The target is a helix-turn-helix protein from Anaerovibrio, possibly one domain of it: MSVFSSLIKECRLNQKLSIRSAATLIGISYTYLNNLEKGLDKSTGTINKPTPETLKLISSAYHLEYSYLLELWGYLAKSDLEVSPKVQELLTTCKGFTDKDIDLVIEFAKYLLWKNSKET

The starting binder is a nanobody (VHH): QVQLVESGGGLVQAGGSLRLSCAASGRTIRGLRVGWFRQAQGKEREFVATINWNGRRIYYTNSVKGRFTISRDDATNTVYLQMNSLKPEDTAIYYCAAGGNLYYSGYYREEEYNYWGQGTQVTVSS

Backbone model:
Amino acid sequence: MSVFSSLIKECRLNQKLSIRSAATLIGISYTYLNNLEKGLDKSTGTINKPTPETLKLISSAYHLEYSYLLELWGYLAKSDLEVSPKVQELLTTCKGFTDKDIDLVIEFAKYLLWKNSKET
Amino acid sequence: QVQLVESGGGLVQAGGSLRLSCAASGRTIRGLRVGWFRQAQGKEREFVATINWNGRRIYYTNSVKGRFTISRDDATNTVYLQMNSLKPEDTAIYYCAAGGNLYYSGYYREEEYNYWGQGTQVTVSS
């Protein structure tokens, strides 16, 4: 039984949830959760790697760090997804910007760095 | 289902040291973020320190940086706060907090943590 499968089973049992109740809480099918908890004991086939979206749902339901679940499945080779709320807001705001727009944001950030260094 | 119990508080002279422990039971802390918060009399509870699941991302509030060290031992299900060079301003009830969906931010906000201890008093005399 993999570390991931053991972990999510332990989390479910700690909250005293049936597989059906836990699947509803997470927002995935009963069958899918059952397969995830059984792990890779089916050595003749690969268990479909859960998507980052599925791992996010599990992290929310079980109060686990999302970056931990991502790393268990190899999504984060050098994960540091923890930034300040303001930096996170900036990243979200810039999602969908063109490279040209991003260049302008970078130039303004460089200006602020220069300005702040002169004011010390 | 997680029970957090803080210990190690007490009365100490300014400049002294204390080591707080947060013992977890009912569930492993493996995969959880753990933080320390404190509340001085008449003030709102404030963030002190946090440590992520693998111990590589540690943050402190500015007033304790360089004096306090947070650590975790998942094998004993315990988190520690080593407090050195204590000041009267550090006098507070210290709370251990764990859990939460913190994948981008929020480590300093108490509403992002799902499990809380009852707290341990730290008093630093001048």

The site centres on a short target loop, H63, L64 and E65, and the helices around it. The nanobody holds this loop by its backbone: G31 in CDR1 hydrogen-bonds to target E65, and G100 in CDR3 to target H63. Binder W53 in CDR2 lies against target E65, Y68 and E71, while binder N114 and Y115 meet target H63. Residues are numbered sequentially along each chain, not by an antibody scheme.

Every structure and binding outcome described here is computed, not measured. Each trial edits the current lead, which at first is the starting design.

## Trial 1: G31F and Y103M

Binder G31, backbone-bonded to target E65, gains an aromatic ring, and Y103, which rests on target Y66, becomes methionine. Computed binding goes down sharply, and both edits are dropped. The model finds no reliable placement for the variant. Phenylalanine may be too bulky where the backbones meet, although the loss of the tyrosine contact could also contribute.

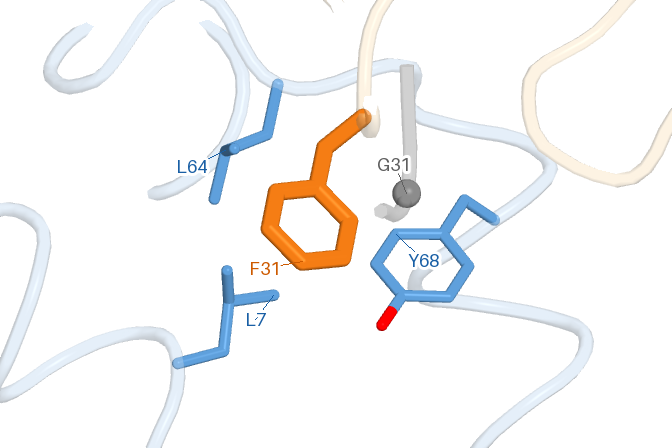
G31F beside target L7, L64 and Y68, with the old side chain in gray, the new one in orange and target residues in blue. Only one of the repeated predictions is pictured each time, with dashes for its possible hydrogen bonds; the description keeps to bonds found in a majority of the models.

## Trial 2: R33H

Histidine replaces binder R33, a CDR1 residue that lies along target E65 and forms salt bridges with it and with target E82. The edit is predicted to diminish binding and is not kept. No dependable complex emerges. Histidine is shorter and mostly uncharged, so it probably suits this acidic patch less well than a long, positive side chain.

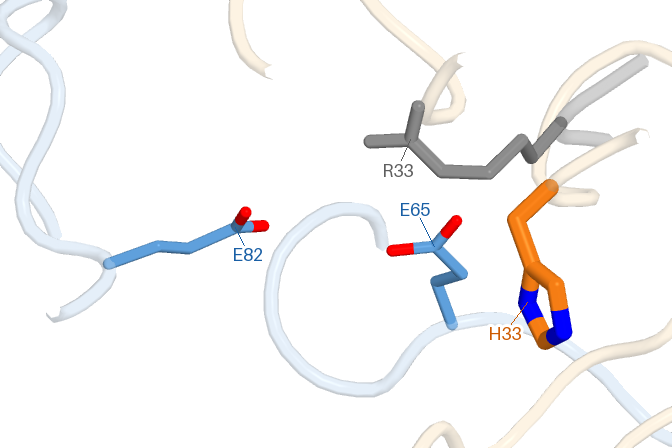
R33H with target E65 and E82.

## Trial 3: G100D and L102V

Both edits fall in CDR3, where G100 pairs with the backbone of target H63 and L102 has no consistent contact. By the model, the variant is far less likely to bind, so the current lead stands. Its position on the target is unresolved. An aspartate may crowd the target loop and bury a charge, but its effect cannot be separated from that of the valine.

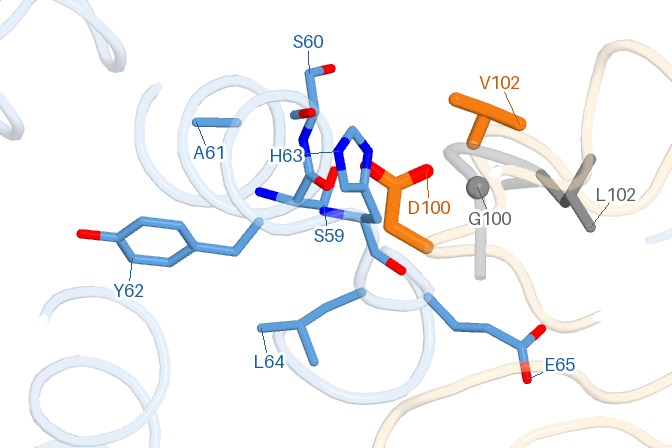
G100D and L102V, overlaid on the current lead's pose, with target residues S59 through E65.

## Trial 4: R33W and G100E

Tryptophan replaces the arginine that pairs with target E65 and E82, and glutamate replaces the glycine bonded to target H63. Computed binding falls steeply, and neither edit is retained. There is no trustworthy pose to inspect. Removing a positive charge and adding a negative one plausibly works against an acidic site, and either new side chain could also clash.

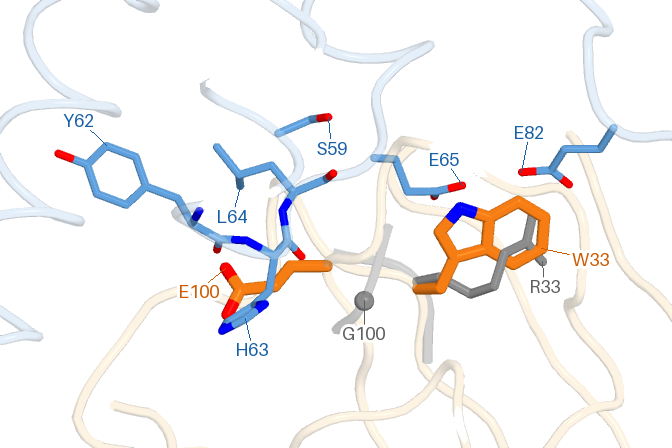
R33W and G100E, overlaid on the current lead's pose, with target S59, Y62, H63, L64, E65 and E82.

## Trial 5: L32Q

Binder L32 in CDR1 makes a hydrophobic contact with target L64 and is changed to polar glutamine. The model rates this variant less likely to bind, and the starting design remains the current lead. The variant cannot be placed with confidence. In this setting, glutamine may give up the leucine's packing without finding a hydrogen bond in return.

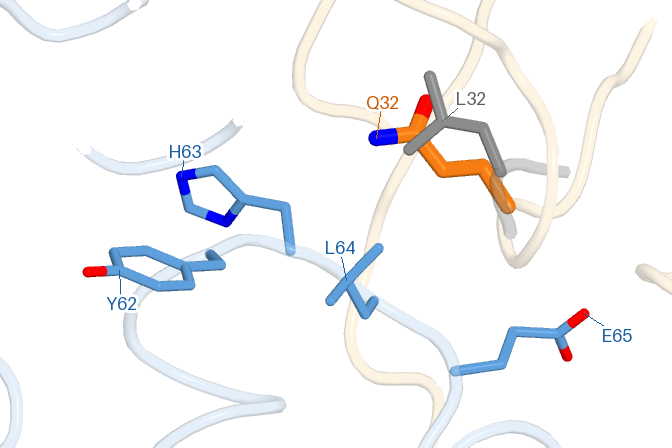
L32Q with target Y62, H63, L64 and E65.

## Trial 6: N101G

Binder N101 in CDR3 touches and hydrogen-bonds to target S60, and the edit removes its side chain. Computed binding goes up, and N101G enters the current lead.

The new glycine makes a backbone-to-backbone hydrogen bond with target Y66. Binder Y103 loses its contact with that tyrosine, but in CDR1, R27 now reaches target C11 and T28 touches and hydrogen-bonds to target E10. Glycine's flexibility probably lets CDR3 settle against the target backbone. A side chain can thus make a hydrogen bond and still be worth removing.

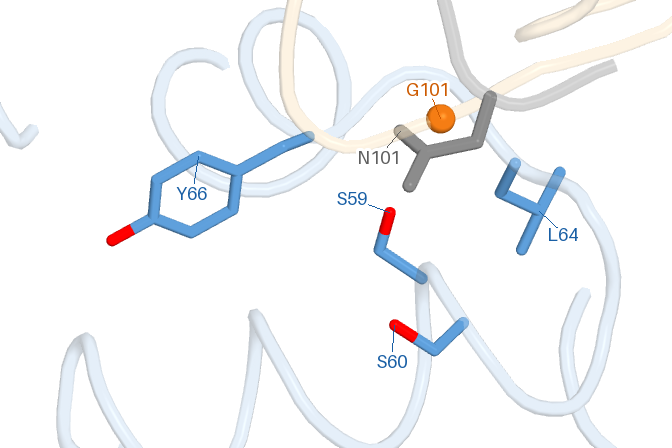
N101G with target S59, S60, L64 and Y66.

## Trial 7: L32G and G100Y

Binder L32 loses the side chain that meets target L64, while G100, bonded to target H63, acquires a large ring. The pair is predicted to diminish binding greatly and is discarded. The model settles on no clear arrangement. A cavity at position 32, crowding at position 100, or both could be responsible.

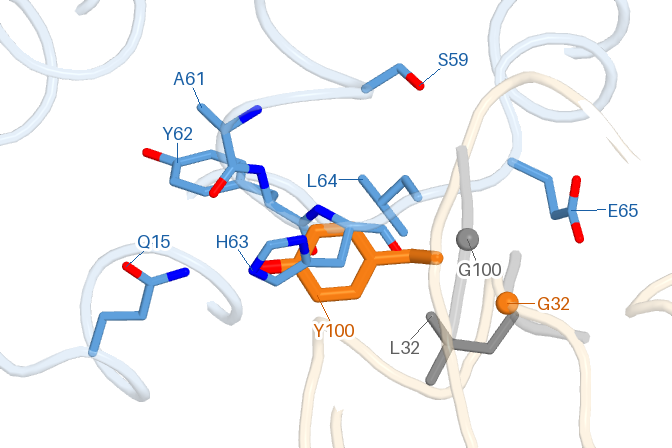
L32G and G100Y, overlaid on the current lead's pose, with target Q15, S59 and A61 through E65.

## Trial 8: R27I

Isoleucine replaces binder R27 in CDR1, which lies against target C11 and N14 and hydrogen-bonds to the backbone of target Y62. Computed binding goes down, so arginine stays. The isoleucine only grazes target N14, and backbone hydrogen bonds from binder Q1 to target N14 and from binder T28 to target E10 disappear. A short, branched hydrocarbon apparently lacks the reach and polar tip needed to secure this edge of the interface.

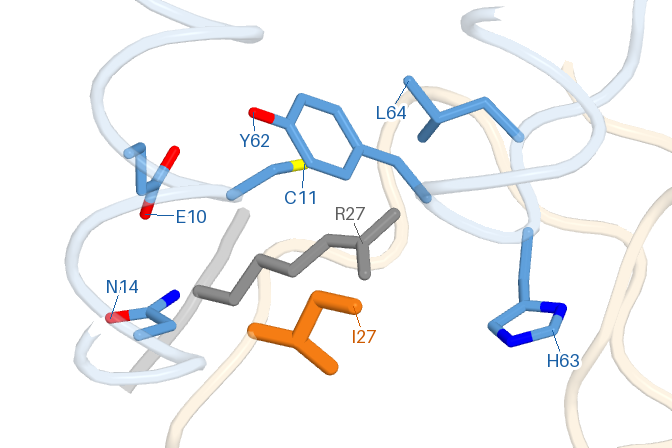
R27I with target E10, C11, N14, Y62, H63 and L64.

## Trial 9: R30V and G99W

Binder R30 in CDR1 lightly brushes target L7, L64 and Y68, and G99 in CDR3 just reaches target H63 and E65. With valine and tryptophan in their places, the nanobody is less likely to bind, by the model, and the current lead is unchanged. No reliable contacts can be read from the variant. Tryptophan may lack room beside the target loop, though the arginine's loss may matter too.

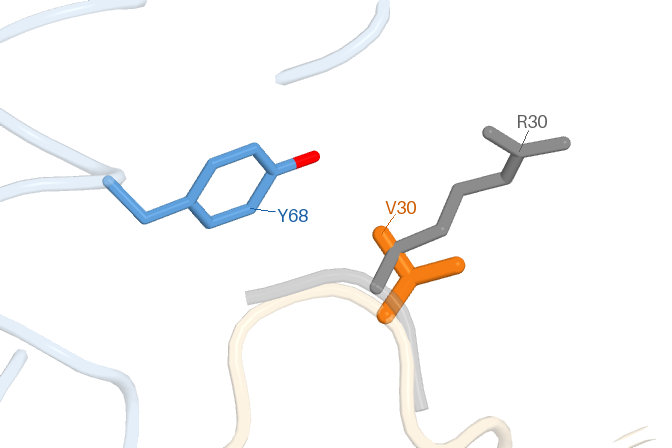
R30V with target Y68.

## Trial 10: R57N

In the current lead, binder R57 in CDR2 rests on target E82 and hydrogen-bonds to its backbone. Changing it to asparagine leaves computed binding about level, and the edit is not adopted. The shorter side chain has no lasting contact with the target, which suggests that this peripheral interaction contributes little.

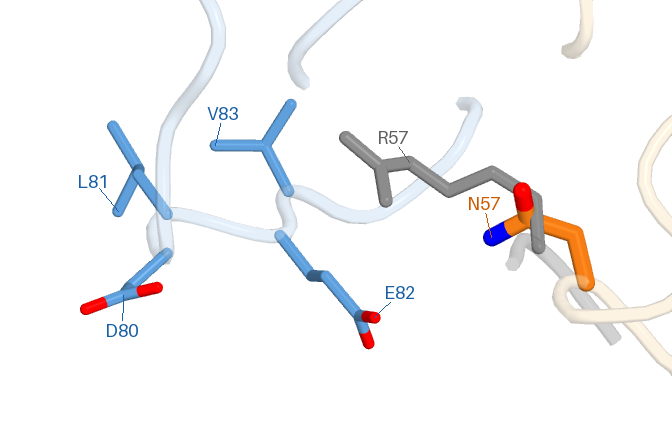
R57N with target D80, L81, E82 and V83.

## Trial 11: Y107R

Arginine replaces binder Y107, a CDR3 residue that sits against target P85. Predicted binding is essentially unchanged, and the current lead keeps its tyrosine. The arginine finds no steady partner and binder Y59 also leaves target P85, while binder G101 gains a backbone hydrogen bond with target L64. Either these changes offset each other or the proline contacts count for little.

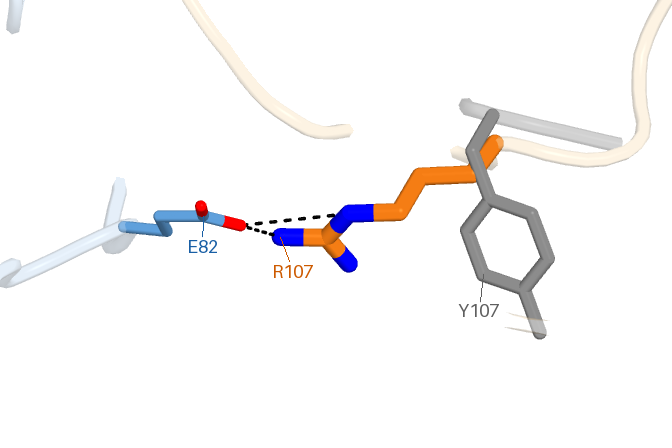
Y107R near target E82, with the earlier binder overlaid on the new pose.

## Trial 12: R30G and G100A

Binder R30, in faint contact with target L7, L64 and Y68, becomes glycine, and G100, paired with target H63, gains just a methyl group. Computed binding drops a long way, and both edits are set aside. The model yields no convincing pose.

Aspartate, glutamate, tyrosine and alanine at position 100 all accompany large losses, suggesting that the space or backbone shape there suits only glycine. Each comes with a second edit, however, so none isolates the cause.

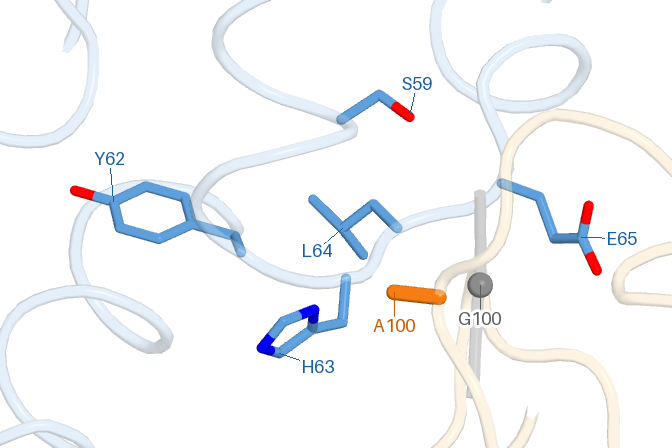
G100A, overlaid on the current lead's pose, with target S59, Y62, H63, L64 and E65.

## Trial 13: L32Q

Binder L32 still contacts target L64, and glutamine is tried again, now in a design carrying N101G. This time the edit is predicted to boost binding, and it joins the current lead.

The glutamine hydrogen-bonds to the backbone of target H63. Binder G101 adds a backbone bond with target L64, and binder R30 and Y103 settle against target Y68 and V83, respectively. Packing is lost between binder T28 and target E10, and between binder Y59 and Y107 and target P85.

Only N101G distinguishes this variant from that of trial 5. It probably seats the nanobody so that the glutamine's amide can reach a partner. An edit's effect depends on the sequence around it.

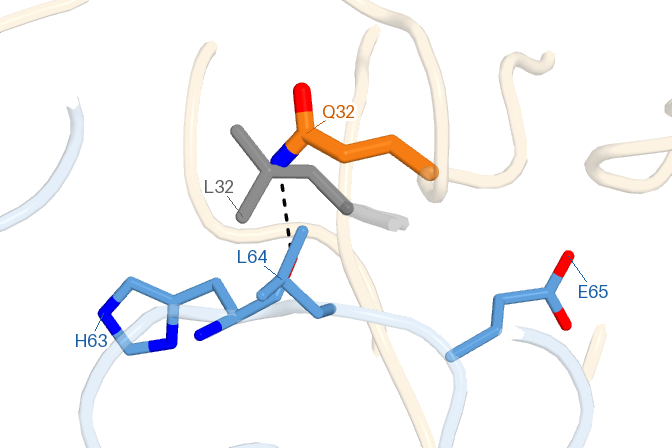
L32Q with target H63, L64 and E65.

## Trial 14: R27K and Y104H

Lysine replaces binder R27, which contacts target C11, N14 and the Y62 backbone. Histidine replaces binder Y104 in CDR3, which lies against target S67, L81 and E82 and shares a backbone bond with L81. Together they lower computed binding and are not carried forward.

The lysine keeps only the contact with target N14, and the histidine touches and backbone-bonds to target E82. Together with trial 8, this hints that arginine offers more than charge at position 27, but the smaller ring at 104 could also explain the loss.

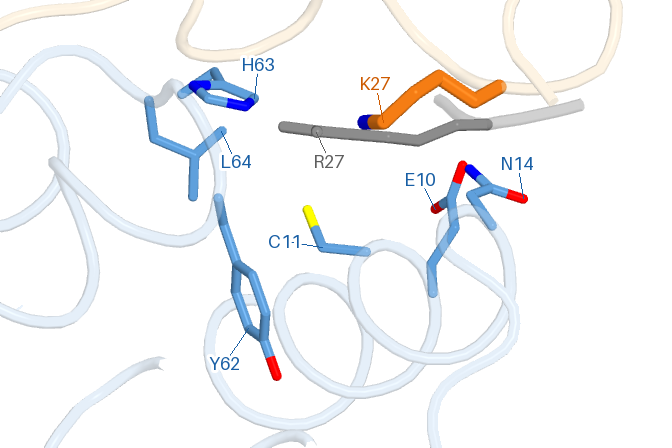
R27K with target E10, C11, N14, Y62, H63 and L64.

## Trial 15: G31A and R33K

Both of these binder residues engage target E65, G31 through its backbone and R33 through packing and a salt bridge. With alanine and lysine in their places, the model finds the nanobody more likely to bind, and the variant becomes the current lead.

The alanine keeps the backbone bond and nestles against target L7, L64 and Y68. The lysine lies along target E65 and makes a backbone hydrogen bond to it, without the salt bridge. The pose also shifts: binder R27 and T28 gain hydrogen bonds to target E10, and binder Q32 meets target L64. Binder G26 loses its bond to target N14, and R27 stops packing against target C11 and N14.

A methyl group plausibly fills a hydrophobic hollow too small for the phenylalanine of trial 1. Neither edit is tested alone, so the gain belongs to the pair.

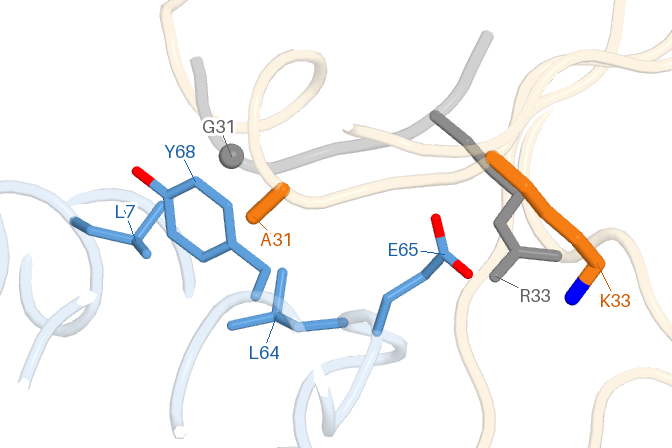
G31A and R33K with target L7, L64, E65 and Y68.

## What the target asks of a binder

The best design overall carries G31A, L32Q, R33K and N101G: QVQLVESGGGLVQAGGSLRLSCAASGRTIRAQKVGWFRQAQGKEREFVATINWNGRRIYYTNSVKGRFTISRDDATNTVYLQMNSLKPEDTAIYYCAAGGGLYYSGYYREEEYNYWGQGTQVTVSS

By the model, it is far more likely to bind than the starting design, though its interface is predicted with only moderate confidence.

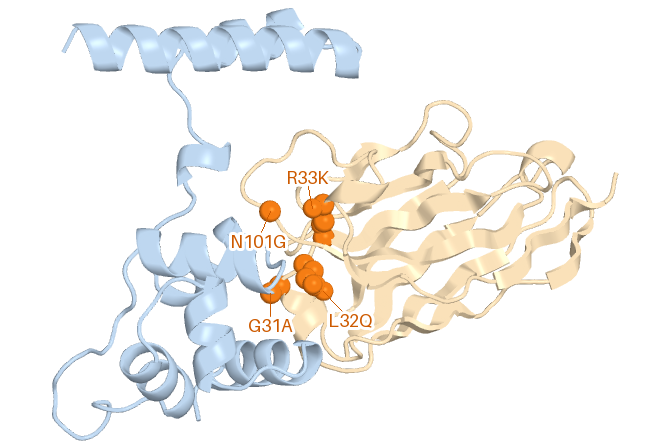
The final complex, with the target in pale blue, the binder in pale orange and the side chains that differ from the start as orange spheres.

The predictions favor a binder that lays its backbone closely along target H63 to Y66. Small residues serve this purpose: glycine at binder positions 100 and 101, and alanine at 31, facing target L7, L64 and Y68. Glutamine at 32 adds a bond to the target backbone, but is favored only with G101 present. Position 33 appears to suit a long, positive side chain beside target E65.

Around this core, the predictions favor arginine at binder position 27, which ends up in a salt bridge with target E10, supported by binder T28. Binder W53 covers target E65, S67, Y68 and E71, and binder N114 and Y115 contact target H63, although no trial tests these residues. The contacts of binder positions 57 and 107 seem dispensable.

The predictions argue against histidine at 33 and isoleucine at 27 and, on the evidence of paired edits, against large rings at 31 or 99 and any side chain at 100.